Editing a nanobody against SufBD

The target was the SufBD protein from Bacillota, possibly a single domain of it.

Target sequence: MMNDIMKVLRDKDDKKAYAMLKEIIAKSATSEEYYSYFDDFSELMNAKNSYVRIRGFTLCCAQARWDERGKLKNILPGILAQLHDDKPSIRTACLH

Starting nanobody, numbered sequentially along the chain: EVQLVESGGGLVQAGGSLRLSCVASGITDGVLFMAWYRQPPGNERDWVATILLDRTLYADSVKGRFTVSRDNAKNTLYLQMNSLEPEDTATYYCWDFVAQIWGQGTLVTVSS

Backbone model:
């Protein structure tokens, strides 16, 4: 259910979020099934947590080939701003 | 487990060129959503360049001089740096947006 997906994407638990990102990105290579959720992914860019904001714009960019409505161009300035302002925390590569 | 290892840094004269590599291990989908950042001595880490699927984005200070690219067969992200200036001196880090991890960094020193 989409509400469950968004709950995982907003969670600080990066193991579940990482698995979810991989699944959505892999599916979006060949299917438009997640494009209808573009606005939900884009809303993540308003989150307080920088990792959640990054998940948001990454998932929006993963929808690029399905973006018939041209939504990516509208969020591109926000992506550029976050690239300049967000400095993701340094951490070890300890994901399972 | 995802790990990122940068290489290719070194000492180069102003006007010179270097190519940095970032080899990713544990990635099954290739190096699709990646960035380069740099940390000049005594300063914060600054964004340099990003590849997001088919899009490439560059900081204004490096546009026209730096090119990000990838080789998915080798799970490797590249940064080609031309017309280097002393202000490009920094430790360069790659970043994976999906796994949200950093590499260890590779030092680039540009002498005048």
């Amino acid at each position: 259910m989409m509400n469950d997906i968004m709950k995982v994407l907003r969670d600080k638990d990066d193991k579940k979020a990482y698995a979810m990102l991989k699944e959505i990105i892999a599916k979006s290579a060949t299917s438009e099934e997640y494009y209808s959720y573009f606005d939900d992914f884009s809303e993540l860019m308003n989150a307080k947590n920088s990792y959640v904001r990054i998940r948001g714009f990454t998932l929006c960019c993963a929808q690029a080939r399905w973006d018939e409505r041209g939504k990516l161009k509208n969020i591109l300035p926000g992506i550029l701003a976050q690239l300049h302002d967000d400095k993701p925390s340094i951490r070890t590569a300890c994901l399972h | 487990e995802v790990q990122l290892v940068e290489s290719g840094g070194g000492l180069v004269q102003a006007g010179g060129s270097l190519r940095l590599s970032c080899v990713a291990s544990g990635i099954t989908d290739g190096v699709l959503f990646m960035a380069w950042y740099r940390q000049p001595p005594g300063n914060e880490r600054d964004w340099v360049a990003t590849i997001l699927l088919d899009r490439t984005l560059y900081a204004d200070s490096v546009k026209g001089r730096f090119t990000v690219s990838r080789d998915n067969a080798k799970n490797t992200l590249y940064l080609q740096m031309n017309s280097l200036e002393p202000e490009d001196t920094a430790t360069y880090y790659c970043w994976d947006f999906v796994a949200q991890i950093w590499g260890q960094g590779t030092l680039v020193t540009v002498s005048s």

All structures and effects on binding described here were predicted by computation, and none was measured in a laboratory.

Step 1 made W95M and I101S in CDR3, and predicted binding rose over the starting design. W95 had packed against target Y51 and P88, whereas M95 kept only Y51, and S101 gave up the contact of I101 with target A93. Binder Y37 now reached target P88, while binder W102 traded a hydrogen bond to the P88 backbone for one to target Y51 and also met R91. Binder F97 lost target L83. The slimmer methionine may have let the framework aromatics settle in, though neither edit was tested alone. This variant became the reference.

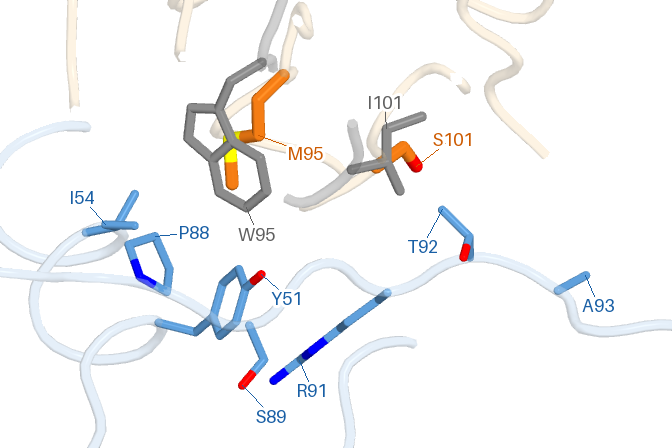
W95M and I101S near target Y51, P88 and A93, with old side chains in gray, new ones in orange and target residues in blue. These views use one predicted model apiece and draw its polar contacts as dashes; the discussion ignores those that don't recur across predictions.

Step 2 made A99G and Q100G in CDR3, and the predicted binding outlook was strongly negative. A99 had rested on target Y18, while Q100 had packed against target Y51 and hydrogen-bonded to its backbone and to R91. The variant could not be placed reliably. Two glycines probably both removed packing and loosened the loop.

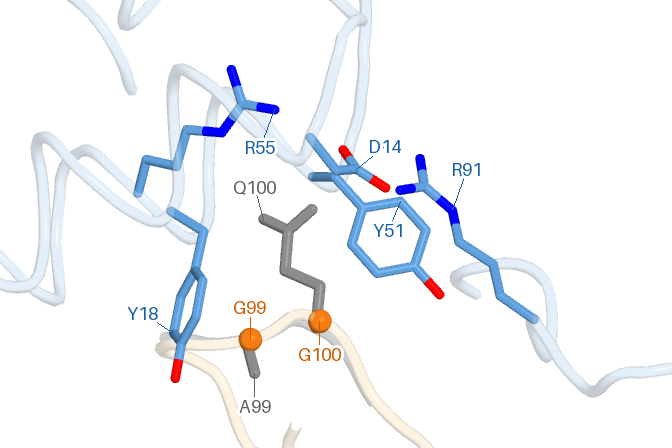
A99G and Q100G, overlaid on the reference pose, near target Y18, Y51 and R91.

In step 3, D29R and F33L in CDR1 were predicted to be detrimental to binding. The ring of F33 had covered target I25, T58, C61 and A62, but L33 met only C61, in a different pose. Binder position 29 stayed peripheral, grazing target K22 before and R65 after. Leucine may have been too small to span this helical patch.

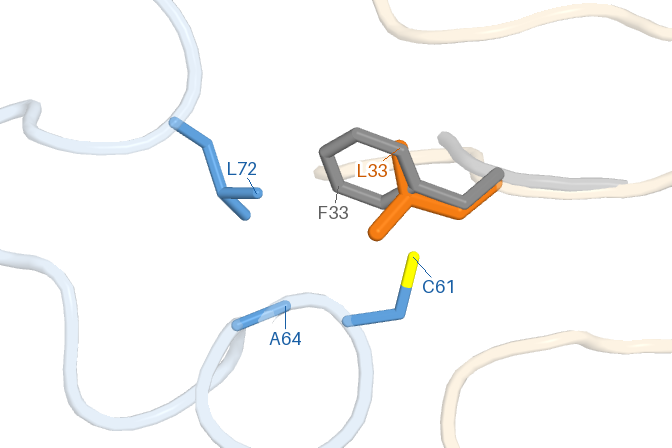
F33L near target C61, A64 and L72, with the reference overlaid on the variant's pose.

For step 4, L52M in CDR2 with F97L in CDR3, modelled binding strength shrank sharply. M52 kept the contacts of L52 with target F57 and C61. F97 had packed against target I54 and F57, whereas L97 only brushed I54 and T58. The pose shifted, breaking framework contacts with target P88 and I90 and the salt bridge from binder D46 to target K87. Loss of the ring seemed the likelier cause.

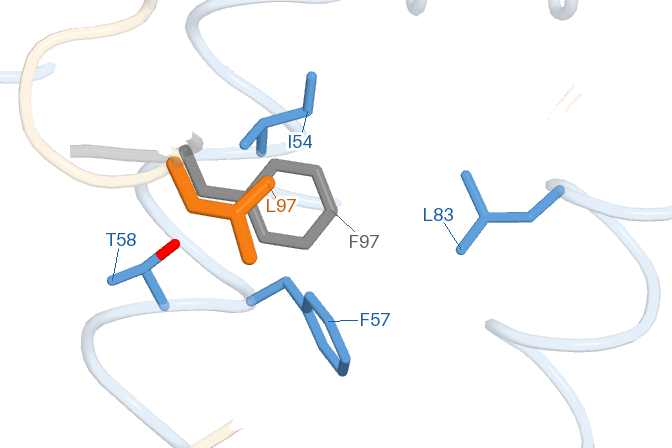
F97L among target I54, F57, T58 and L83.

What F97M and A99H did in step 5 was greatly reduce predicted binding relative to the reference. F97 had lain against target I54 and F57, and A99 against target Y18, but the variant had no dependable pose. Methionine kept the hydrophobicity without the flat face, and histidine may have crowded Y18.

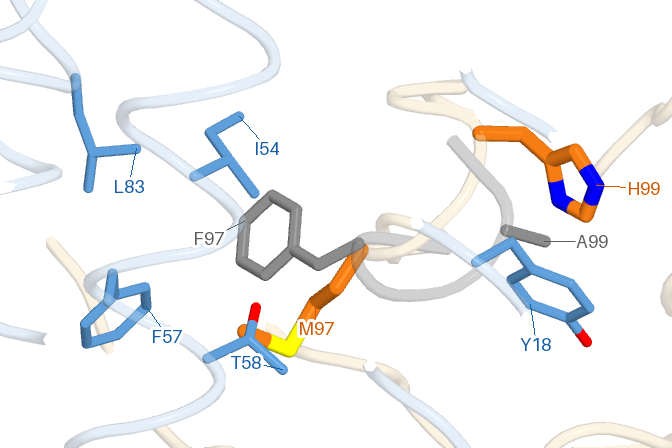
F97M and A99H near target Y18, I54 and F57.

Given L57Y in CDR2 and F97I in step 6, computed binding dropped steeply. Binder L57 had nestled against target L76 and L80, a natural match of aliphatic side chains. With that residue enlarged and the ring facing target I54 and F57 removed, two hydrophobic contacts were altered at once, and the binder's placement became uncertain.

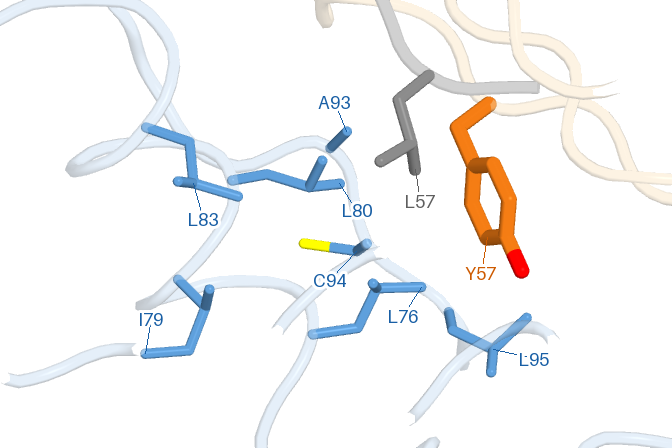
L57Y near target L76, L80 and L83.

Step 7 paired F33D with R55Y in CDR2, and the modelled outlook for binding was very poor. No trustworthy pose emerged. Binder R55 had only skimmed target L72 and L76, so suspicion fell mainly on D33, which offered a charge to the largely nonpolar patch around target I25 and C61.

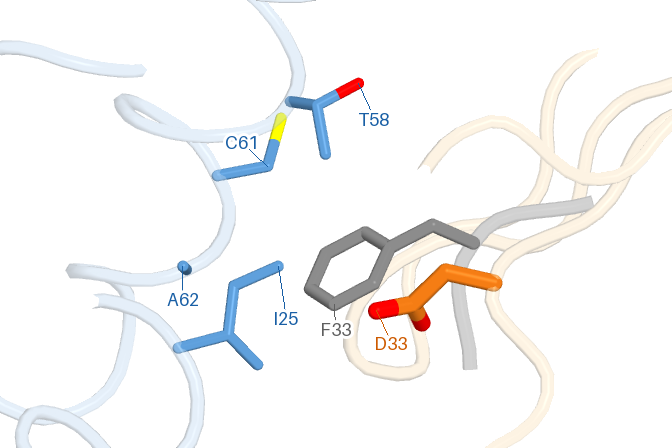
F33D, overlaid on the reference pose, near target I25, T58, C61 and A62.

Applied in step 8, L52F and V98D were predicted to be highly detrimental to binding. V98 in CDR3 had sat among target Y18, L21 and I25, where a carboxylate would be costly to bury. F52 also added bulk where leucine had fitted against target F57 and C61. Either could explain why the variant found no clear pose.

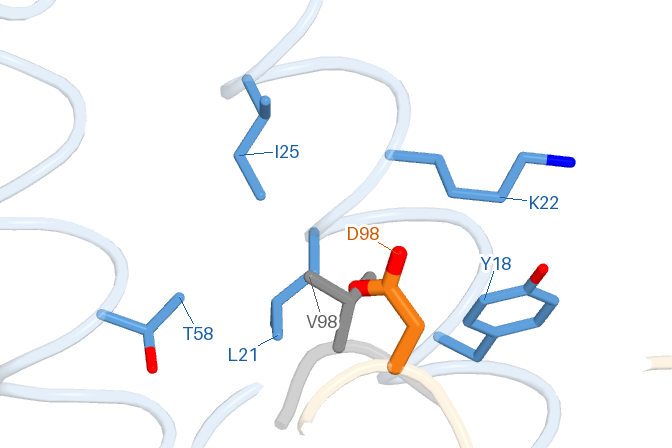
V98D, overlaid on the reference pose, near target Y18, L21 and I25.

For the F97I and Q100H variant of step 9, expected binding strength shrank greatly, and the pose was unresolved. Isoleucine again removed the ring beside target I54 and F57. Histidine, more rigid than glutamine, may have been unable to reproduce the hydrogen bonds to target Y51 and R91.

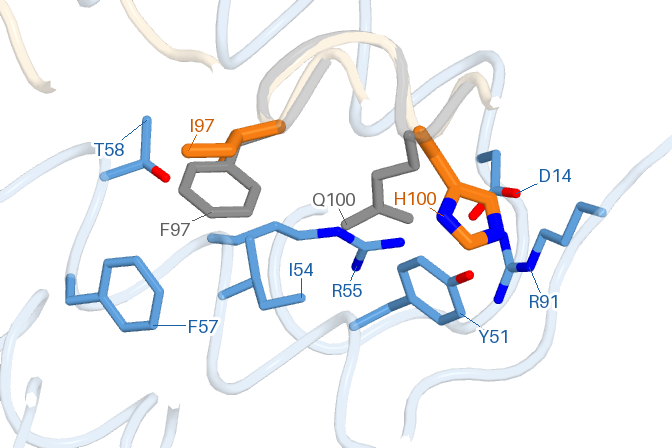
F97I and Q100H, overlaid on the reference pose, near target Y51, I54, F57 and R91.

The effect of L52K and V98I in step 10 was a large reduction in predicted binding. The binder adopted another pose, in which K52 left target F57 and C61 for I54 and H96 and hydrogen-bonded to T58. I98 moved from target Y18, L21 and I25 to R53 and I54. A charge in a nonpolar site plausibly drove the rearrangement, though the extra bulk of isoleucine could have contributed.

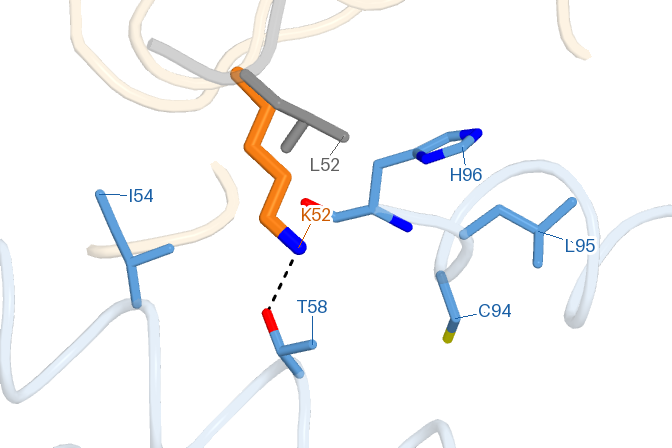
L52K near target I54, T58 and H96, with the reference overlaid on the variant's pose.

Given L53I and A59S in CDR2 in step 11, modelled binding dropped. L53 had packed against target A62, which I53 hardly reached, while binder position 59 grazed target H84 as either residue. Farther away, binder Y37 and W102 lost their packing with target P88, and binder Y93 lost target I90. The local contacts did not explain these distant losses.

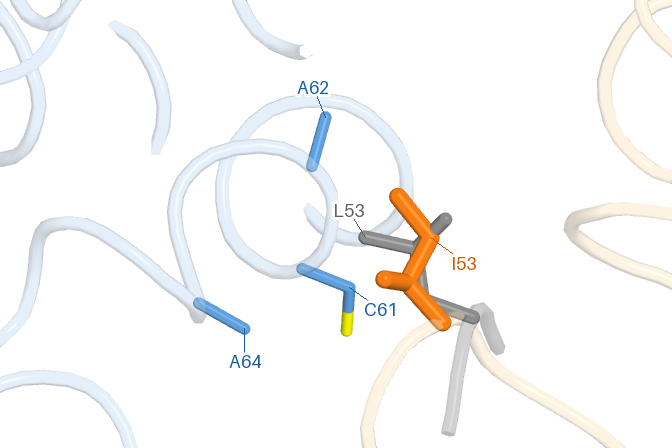
L53I near target C61, A62 and A64.

Step 12 made T28R and F33E in CDR1, and the computed binding outlook was strongly negative. T28 had made only glancing contact with target K22, whereas F33 had been well engaged. No reliable pose remained, suggesting that glutamate suited the patch around target I25 and C61 no better than aspartate had.

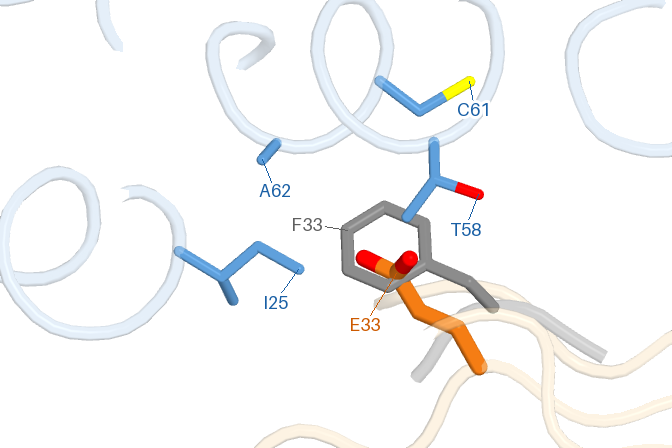
F33E near target I25, T58, C61 and A62.

In step 13, F33Y and L57R were predicted to harm binding severely, leaving the pose undetermined. Tyrosine kept the ring but added a hydroxyl that the site by target C61 and A62 may not have accommodated. Arginine brought a charge to the position facing target L76 and L80. The two effects could not be separated.

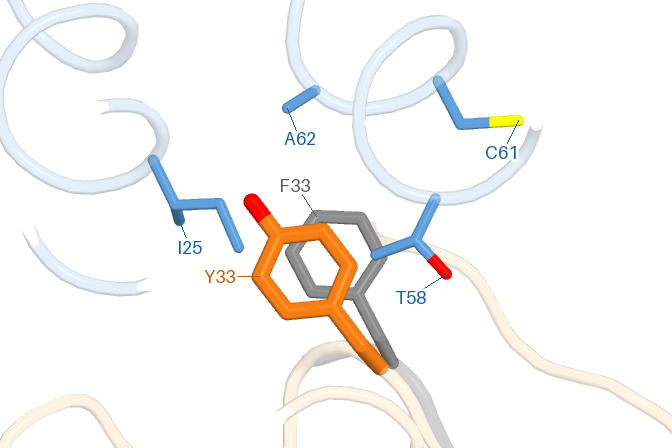
F33Y, overlaid on the reference pose, near target I25, T58, C61 and A62.

For D29W with V98Y in step 14, predicted binding strength fell far below the reference. D29 had scarcely met target K22, while the compact V98 had fitted against target Y18, L21 and I25. The variant had no credible placement, perhaps because tyrosine overfilled the valine's site.

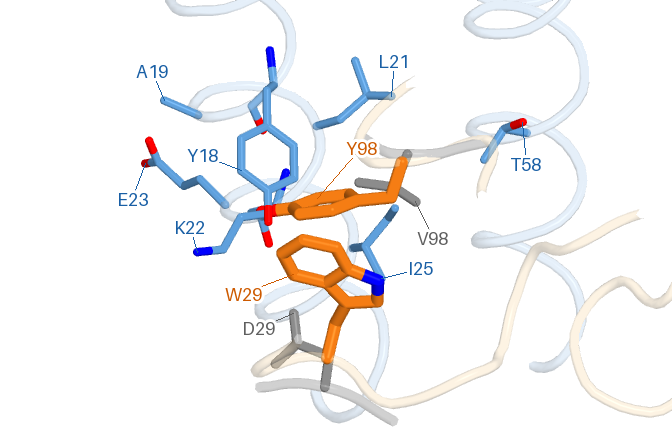
D29W and V98Y, overlaid on the reference pose, near target Y18, L21, K22 and I25.

What L53I and L57Y did in step 15 was sharply reduce computed binding. I53 again only brushed target A62, and Y57 kept target L76 but lost L80. In the shifted pose, binder D54 formed a salt bridge with target R65 and binder F97 met target L80, but framework contacts with target K87, P88 and I90 were lost. The larger tyrosine may have tipped the binder away from that loop.

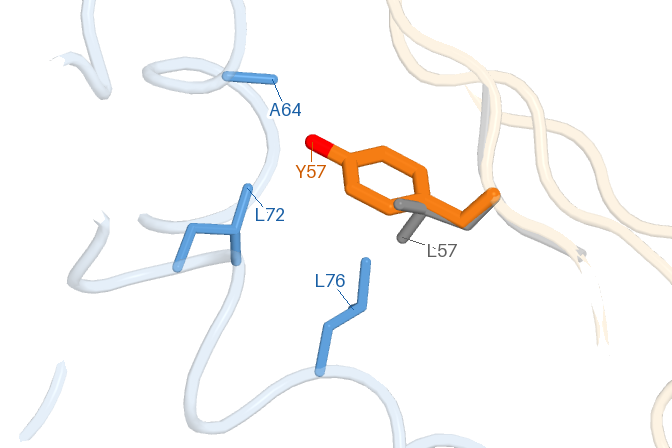
L57Y near target A64, L72 and L76, with the reference overlaid on the variant's pose.

Given M95Y and Q100R in step 16, predicted binding dropped heavily. Both original residues had packed against target Y51, and Q100 had hydrogen-bonded to its backbone and to target R91. No pose could be trusted. Tyrosine may have crowded the space beside Y51, and arginine may have been repelled by R91.

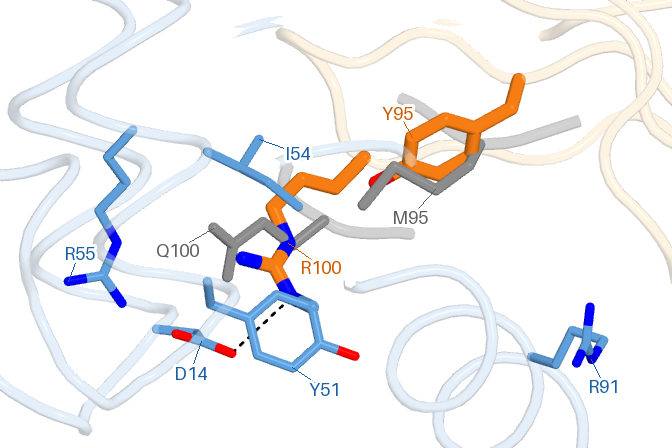
M95Y and Q100R near target Y51, I54, R55 and R91.

Step 17 made L53P and F97W, and the predicted binding outlook was positive. W97 kept target I54 and F57 and added T58 and L83, while P53 gave up target A62 and held no consistent contact. Binder E44 and R55 gained packing against target K87 and L76, respectively. In exchange, binder L52 lost target F57, binder V98 lost target L21, and binder W102 lost its hydrogen bond to the backbone of target S89. The broader ring probably supplied the gain, consistent with the losses in every variant that was aliphatic there, although the proline's share was unknown. This variant became the reference.

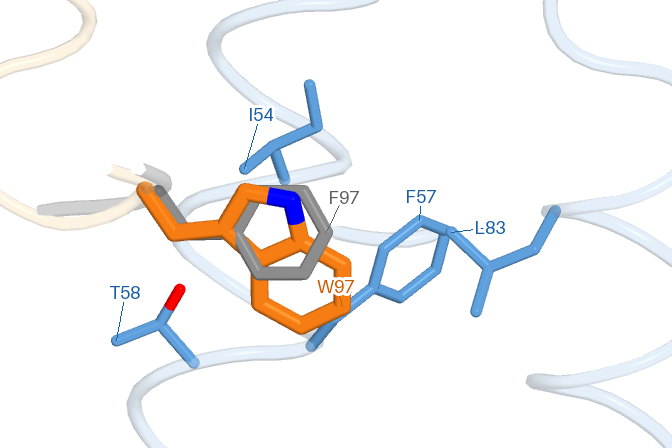
F97W among target I54, F57, T58 and L83.

The best design overall came from step 17 and carried L53P, W95M, F97W and I101S. It was predicted to bind far better than the start, and its interface was modelled with confidence.

Final sequence: EVQLVESGGGLVQAGGSLRLSCVASGITDGVLFMAWYRQPPGNERDWVATILPDRTLYADSVKGRFTVSRDNAKNTLYLQMNSLEPEDTATYYCMDWVAQSWGQGTLVTVSS

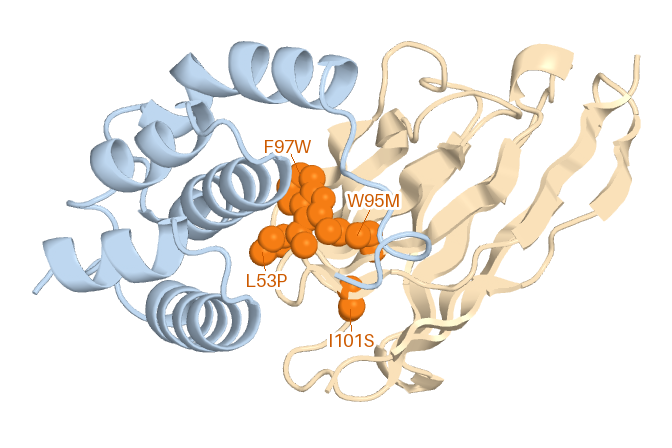
The final complex, with the target in pale blue, the binder in pale orange and the side chains changed from the start as orange spheres.

The predictions favored a closely fitted hydrophobic face against the target's helices. Binder position 97 did best with a large aromatic, tryptophan, spanning target I54, F57, T58 and L83. Around it, the favored design kept F33 over target I25, T58, C61 and A62, L52 on target C61, L57 on target L76 and L80, and the small V98 and A99 against target Y18.

At target Y51, the predictions favored a flexible methionine at binder position 95, with hydrogen bonds from Q100 and W102. The framework also carried part of the interface, with W47 on target L80, L83 and H84, Y37 and W102 on target P88, and D46 paired with target K87. Binder positions 53 and 101 needed no steady contact.

The predictions disfavored variants with charges at binder positions 33, 52, 57 or 98, aliphatic residues at 33 or 97, aromatic bulk at 52, 57 or 98, or a replacement for Q100, along with poses that drew the framework off the target loop from K87 to I90. Because every step changed two residues, each preference for a single position remained an inference.